Minibinder design against PqqD

The target is the bacterial pyrroloquinoline quinone biosynthesis peptide chaperone PqqD.

Target sequence: MTTPHATPQAIPRLRRGVRCAYDRTRDTDVVLFPEGVLLLNPTASAVLDACDGATSIAAITHTLATEFHGVQATDILDLLTRLAARRVVDLD

Starting binder sequence: SEEEEEEEALRELRAAAILEELREEYERKGLDFDALVDRLRRKARRYGISYDEMAQRELRVMKMSPEEYAERERLAREAAEAEGIPFEAFSQ

Backbone model:
Amino acid sequence: MTTPHATPQAIPRLRRGVRCAYDRTRDTDVVLFPEGVLLLNPTASAVLDACDGATSIAAITHTLATEFHGVQATDILDLLTRLAARRVVDLD
Amino acid sequence: SEEEEEEEALRELRAAAILEELREEYERKGLDFDALVDRLRRKARRYGISYDEMAQRELRVMKMSPEEYAERERLAREAAEAEGIPFEAFSQ
Repeated sequence: MTTPHATPQAIPRLRRGVRCAYDRTRDTDVVLFPEGVLLLNPTASAVLDACDGATSIAAITHTLATEFHGVQATDILDLLTRLAARRVVDLD
Repeated sequence: SEEEEEEEALRELRAAAILEELREEYERKGLDFDALVDRLRRKARRYGISYDEMAQRELRVMKMSPEEYAERERLAREAAEAEGIPFEAFSQ
């Protein structure tokens, strides 16, 4: 079995047991999941916020390009592939 | 209770004032304010914090200069590395 790679047609969602919070000490968004802890910058956090199980990666990319400079589809695909590998998101 | 109702009303007033300032900034920049509101509501639910606190955080980020934003991200990444915690980001 292989870890799924993100494609523009995939519809990401948070896996079960994943919780999001804000870490005031580090002033950074935090994701808590069974395997550990992950910190996110605002752009990565915005991608995760859009992972609602109803929006394709292509649509997420389009929306975020209107909110952030320098958004590239490949960056979002790479991020979501890494998050899936960490068992933070599901790409089905 | 009257105390709970008063506290909720104050939170609603704070949220309305913050959202109005965010609306003005988004309109000035030509950005989609309705999309922002949807994202903040989803994020507040995911994070389990009040909508007014989420709006305050968004306004703080929006008011940062590009230089302030870059410095803050650098410090957050350094703190994560010092603790051995993964930091996910895109756009450099």

Every structure here is computed, and every effect comes from comparing predicted interfaces, with nothing measured.

With Y47P in place in helix 2, the binder is predicted to outperform the starting design. The tyrosine lies against target C20, A21 and Y22 and hydrogen bonds to D29 and S45. Proline keeps only the A21 packing, but its backbone now bonds to that of target Y22, and the backbone of binder G48 bonds to target R24. These new bonds may outweigh the loss of the ring. This mutant becomes the incumbent, the design that receives the next edit.

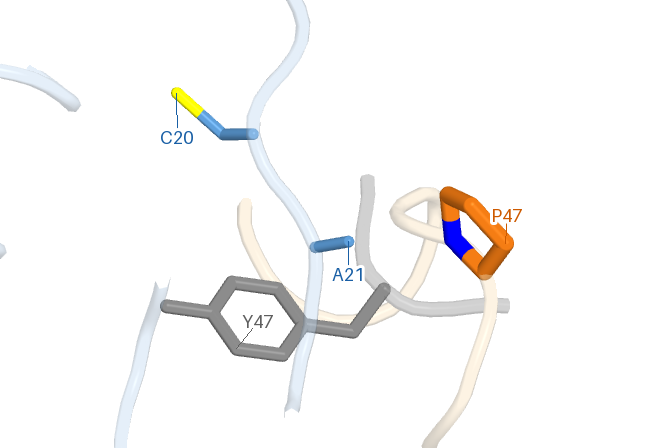
Y47P near target C20 and A21, with the old binder laid onto the new pose, the old side chain gray, the new one orange and target residues blue. In every panel, a dashed line is a polar contact in that particular model; a bond that most other predictions lack is treated as absent in the text.

With R57P, in helix 3, predicted binding goes down sharply. The arginine rests on target Y22 and forms salt bridges with D27 and D29, whereas the mutant cannot be placed reliably on the target. Proline removes the positive charge and tends to break helices, so either could be responsible. R57 stays.

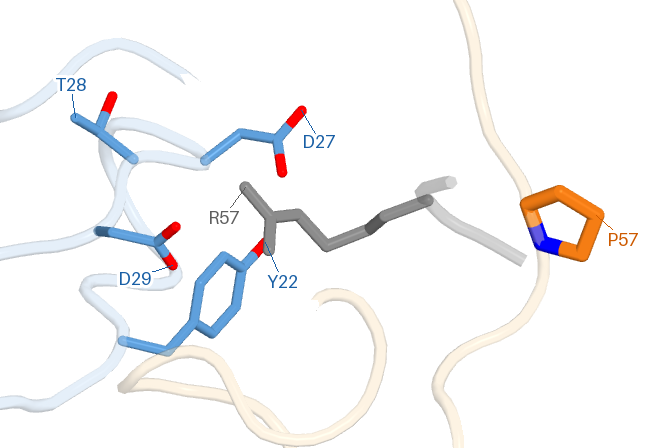
R57P laid onto the earlier design's pose, with target Y22, D27, T28 and D29.

For L31K, in the loop between helices 1 and 2, predicted binding to the target is lower. Leucine touches target E67 and H69. Lysine stays against E67 and bonds to its backbone, but leaves H69, while binder K29 and D32 lose their bonds to target H69 and T66, respectively. One new bond apparently does not repay a looser loop, and the edit is dropped.

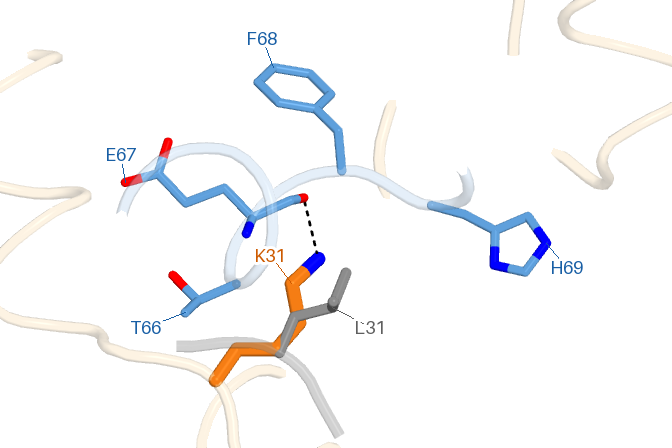
L31K beside target T66, E67, F68 and H69.

With F87Y, in the C-terminal loop, the modelled binder appears to hold the target more tightly. Both rings sit against target L39 and N41, and the added hydroxyl has no evident partner, so the local contacts do not explain the gain. Elsewhere, binder I85 reaches target L38, and binder R72 trades its salt bridge with target D27 for contact with P42. The incumbent now carries Y47P and F87Y.

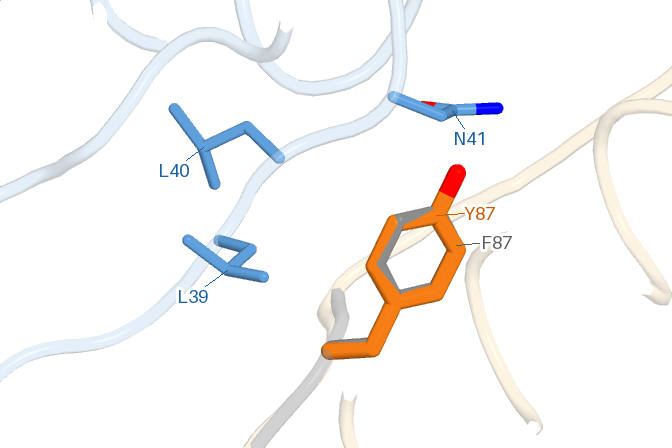
F87Y beside target L39, L40 and N41.

The predicted effect of E53Y in helix 3 with E88I in the C-terminal loop is negative. Y53 replaces a salt bridge to target R24 with packing against Y22 and R24 and a hydrogen bond to Y22. I88 keeps the backbone bonds to target L39 and N41, but gives up salt bridges to R82 and R86 and contact with L79 and L83. Lost charge pairing is a plausible cause, though the two edits cannot be separated. Neither is kept.

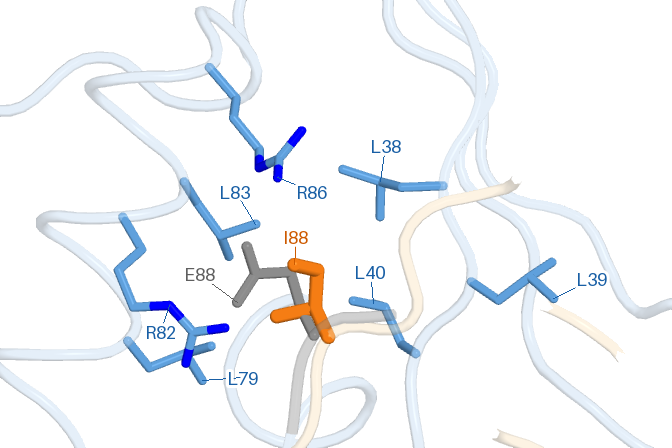
E88I among target L38, L39, L40, L79, R82, L83 and R86.

With R57Y and E88Y in place, the binder is predicted to underperform the incumbent. Y57 leans on target Y22 and D27 but cannot form the arginine's salt bridges. Y88 preserves the packing against target L38, L79 and L83, yet offers only contact with R82 and a hydrogen bond to R86 where glutamate pairs with both charges. Together, the neutral rings seem poor substitutes for the charged side chains, and both are discarded.

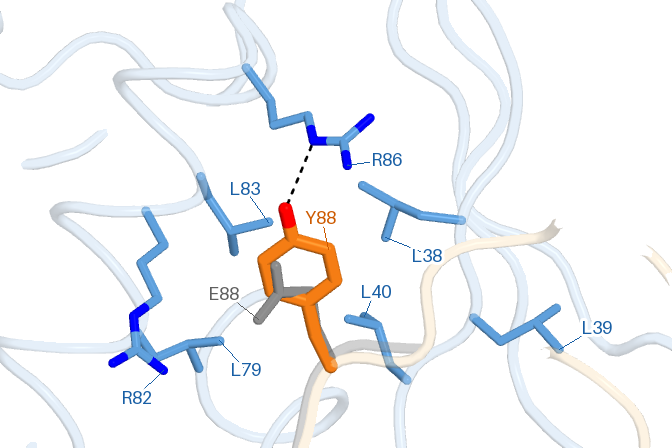
E88Y among target L38, L79, R82, L83 and R86.

With R57M, computed binding goes down steeply. The arginine's contacts with target Y22, D27 and D29 give way to a complex too uncertain to interpret. Methionine is long and well suited to helices, which suggests that the missing charge and hydrogen bond donors matter even without a helix breaker. The incumbent stands.

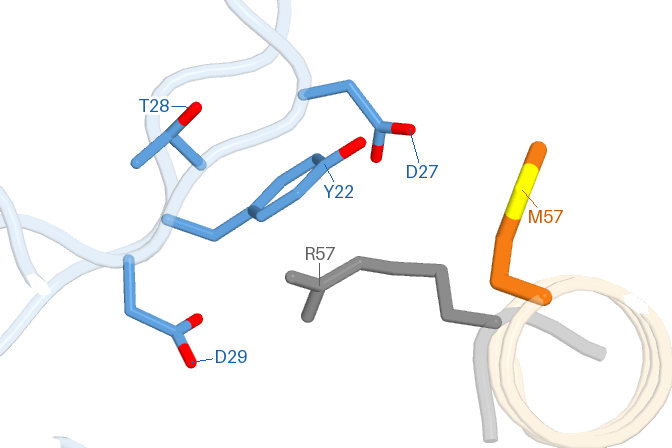
R57M laid onto the earlier design's pose, with target Y22, D27, T28 and D29.

For Y87M, predicted binding is much lower. Methionine touches target L39 and N41 just as tyrosine does, but its neighbours lose ground: binder I85 comes away from target V37 and L38, and binder P86 from target R86. A rigid aromatic ring may support this stretch of loop better than a flexible chain does. Y87 is retained.

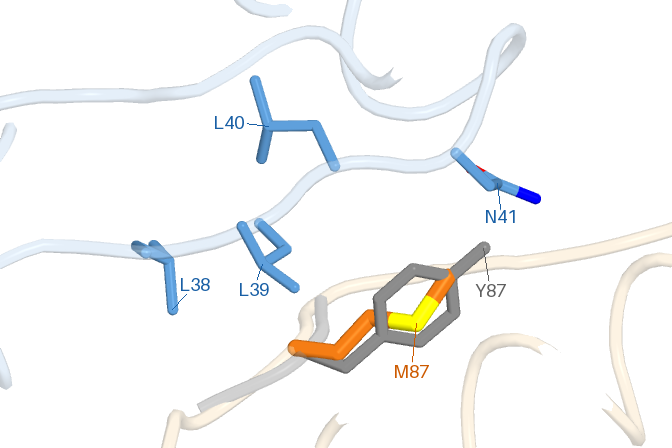
Y87M beside target L38, L39, L40 and N41.

With A35N, in helix 2, the modelled binder appears to bind less tightly. Alanine touches only target E67, and asparagine adds contact with T63 and a hydrogen bond to T66. However, binder Y26 loses its bond to the backbone of target E67, and binder R39 no longer lies against that residue. The larger polar side chain may unsettle the surrounding fit. The edit is not carried forward.

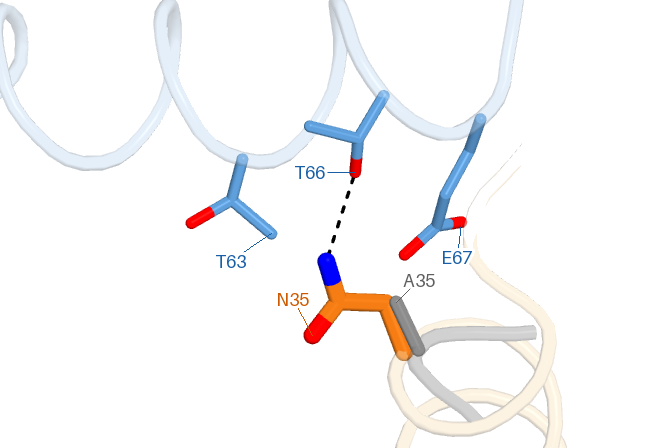
A35N beside target T63, T66 and E67.

The computed effect of the loop edits L31H and A89Y on binding is negative. Histidine bonds to the backbone of target T66 but gives up leucine's contact with H69, and binder D32 loses its own backbone bond to target T66. Y89 merely repeats alanine's contacts with target N41 and R82. The changes around position 31 resemble those of L31K, although this mutant does not isolate the cause. Both edits are dropped.

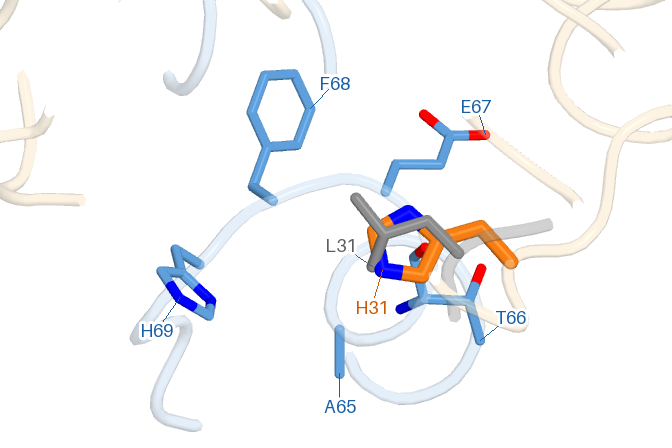
L31H beside target A65, T66, E67, F68 and H69.

With K29N in helix 1 and E53W in helix 3, the binder is predicted to fall far short of the incumbent. Lysine lies against target H69, which the shorter asparagine hardly reaches. Tryptophan covers target Y22 and R24 at the cost of the R24 salt bridge, and binder G48 also loses its bond to that arginine. As with E53Y, a ring may be a poor trade for the charge, but a second edit again clouds the reading. Neither is adopted.

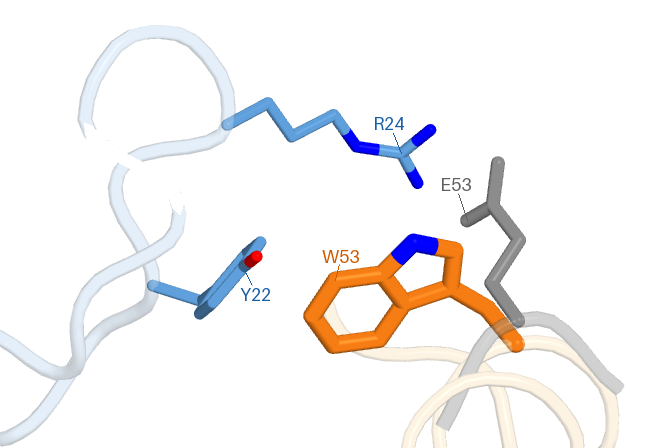
E53W beside target Y22 and R24.

With R39I, in helix 2, predicted binding drops a long way. Arginine stretches across target A46, E67 and F68 and forms a salt bridge with E67, whereas isoleucine reaches only A50. Binder Y26, L31 and D32 also lose contacts in this region. The position seems to need length, positive charge or both, and R39 stays.

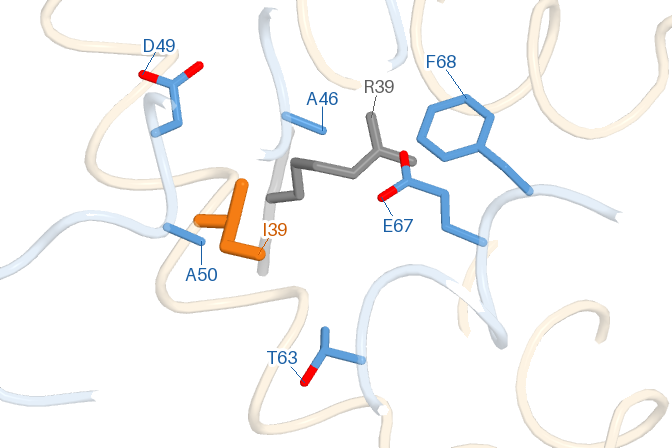
R39I among target A46, D49, A50, T63, E67 and F68.

For P47T in helix 2 with V61I in helix 3, predicted binding is higher. Threonine keeps proline's contact with target A21 and adds C20. Isoleucine, one carbon larger than valine, settles against target P42, which valine only grazes. Binder R42 also picks up target D52 and the backbone of D49. Closer packing at either edited site could explain the gain, so neither takes sole credit. The incumbent now carries T47, I61 and Y87.

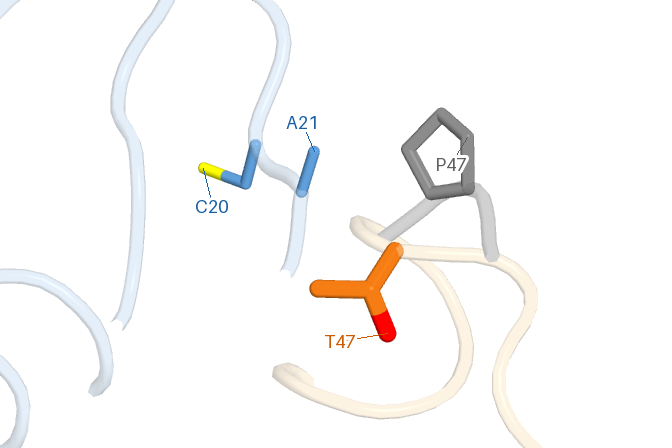
P47T near target C20 and A21, with the old binder laid onto the new pose.

With R42N, in helix 2, the binder is expected to bind less tightly. Asparagine preserves the hydrogen bond to the backbone of target D49, but loses arginine's packing and salt bridge with D52. No other contact changes, which points to the D52 interaction as the likely difference. R42 is kept.

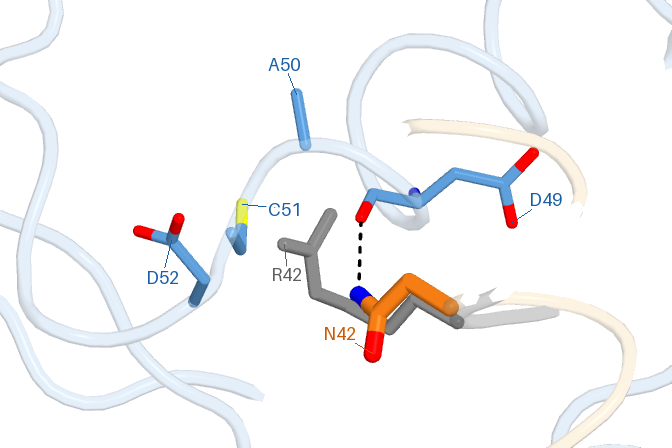
R42N beside target D49, A50, C51 and D52.

The predicted effect of L31I on binding is neutral. Isoleucine sits against target T66 and E67 as leucine does. Target E67 gains a hydrogen bond from binder Y26 but also comes near the like charge of binder E58, and these changes may offset each other. The loop seems to tolerate another aliphatic side chain, but with no clear gain the incumbent keeps L31.

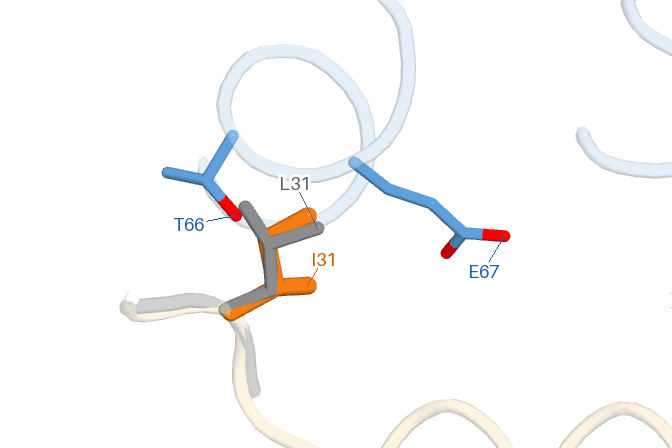
L31I beside target T66 and E67.

With R57Q in place, the binder is predicted to underperform the incumbent. Glutamine still rests on target Y22 but lacks the salt bridge to D29, and binder R42 lets go of target D52. Lost charge is again a likely cause, though the penalty is milder than that of methionine in an earlier incumbent, perhaps because glutamine remains polar. The edit is dropped.

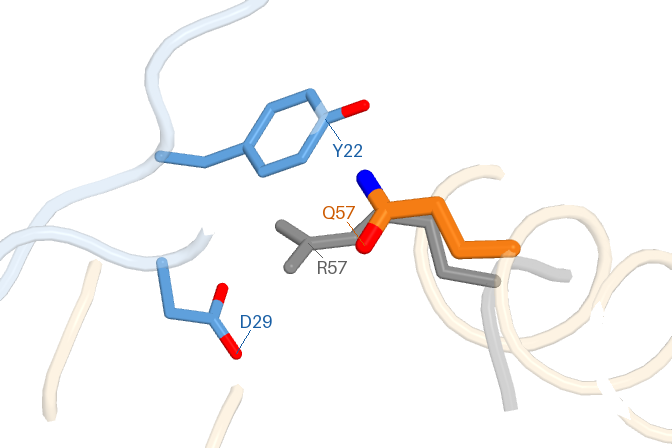
R57Q beside target Y22 and D29.

With R57D, modelled binding goes down sharply. The short aspartate scarcely reaches target Y22, and it puts a negative charge where arginine pairs with target D29. Binder K43 also loses its hydrogen bond to target S45. Reversed charge on top of lost packing probably explains why this mutant fares worse than R57Q. The incumbent is unchanged.

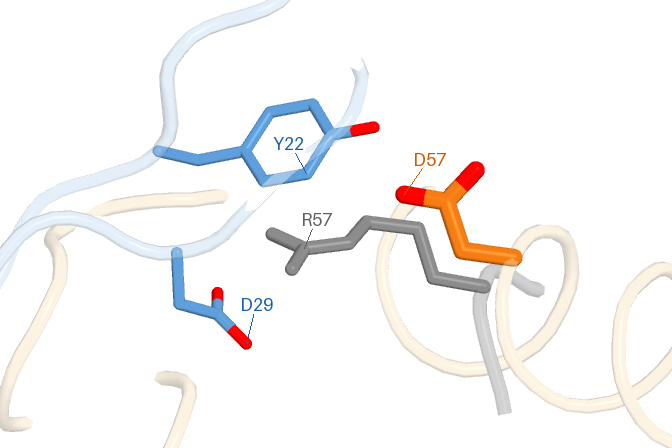
R57D beside target Y22 and D29.

For R42L with Y87S, predicted binding is far lower. Leucine touches target D52 but makes neither the salt bridge nor the bond to the D49 backbone. Serine keeps target L39 and loses N41, while binder I85 and P86 shed the same contacts as in Y87M. Single edits at both positions are also unfavorable, so both may contribute, and neither edit is kept.

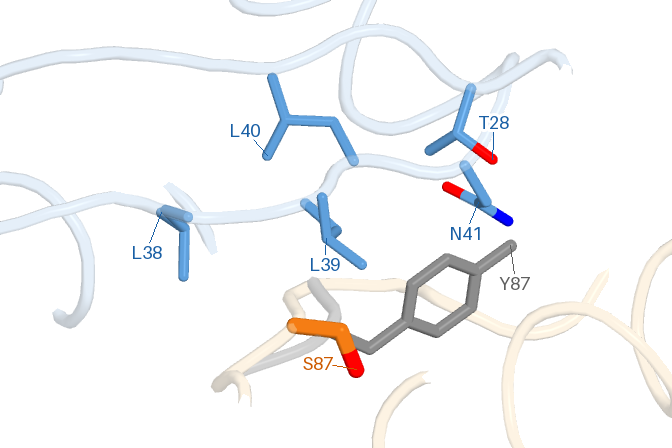
Y87S beside target T28, L38, L39, L40 and N41.

The best design overall is the mutant made with P47T and V61I, which differs from the start by Y47T, V61I and F87Y. It is predicted to bind far better than the starting design, and its interface is modelled with confidence.

Final binder sequence: SEEEEEEEALRELRAAAILEELREEYERKGLDFDALVDRLRRKARRTGISYDEMAQRELRIMKMSPEEYAERERLAREAAEAEGIPYEAFSQ

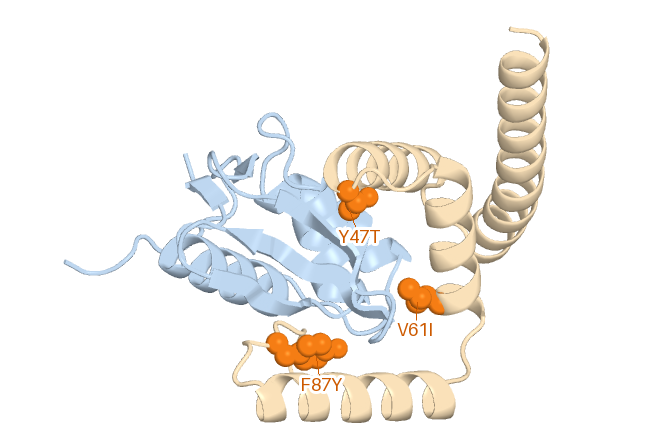
The whole final complex, with the target pale blue, the binder pale orange and side chains that differ from the start as orange spheres.

The predictions favor long, positive side chains facing the target's acidic residues: binder R39 against target E67, R42 against D52, and R57 against D29 beside the Y22 ring. Every single replacement tried at these positions lowers predicted binding. They also favor keeping binder E53 opposite target R24 and binder E88 opposite target R82 and R86, although that evidence comes only from paired edits.

In the C-terminal loop, whose backbone bonds to target L39 and N41, the predictions favor an aromatic ring at binder position 87, with tyrosine ahead of phenylalanine. Position 31 suits leucine or isoleucine. Position 47 does better with a compact residue near target A21 than with tyrosine, and the best combination tried is threonine there with isoleucine at 61 against target P42. The predictions argue against neutralizing or reversing the paired charges, removing the ring at 87, and placing lysine at 31 or asparagine at 35, where a new hydrogen bond comes with the loss of neighbouring contacts.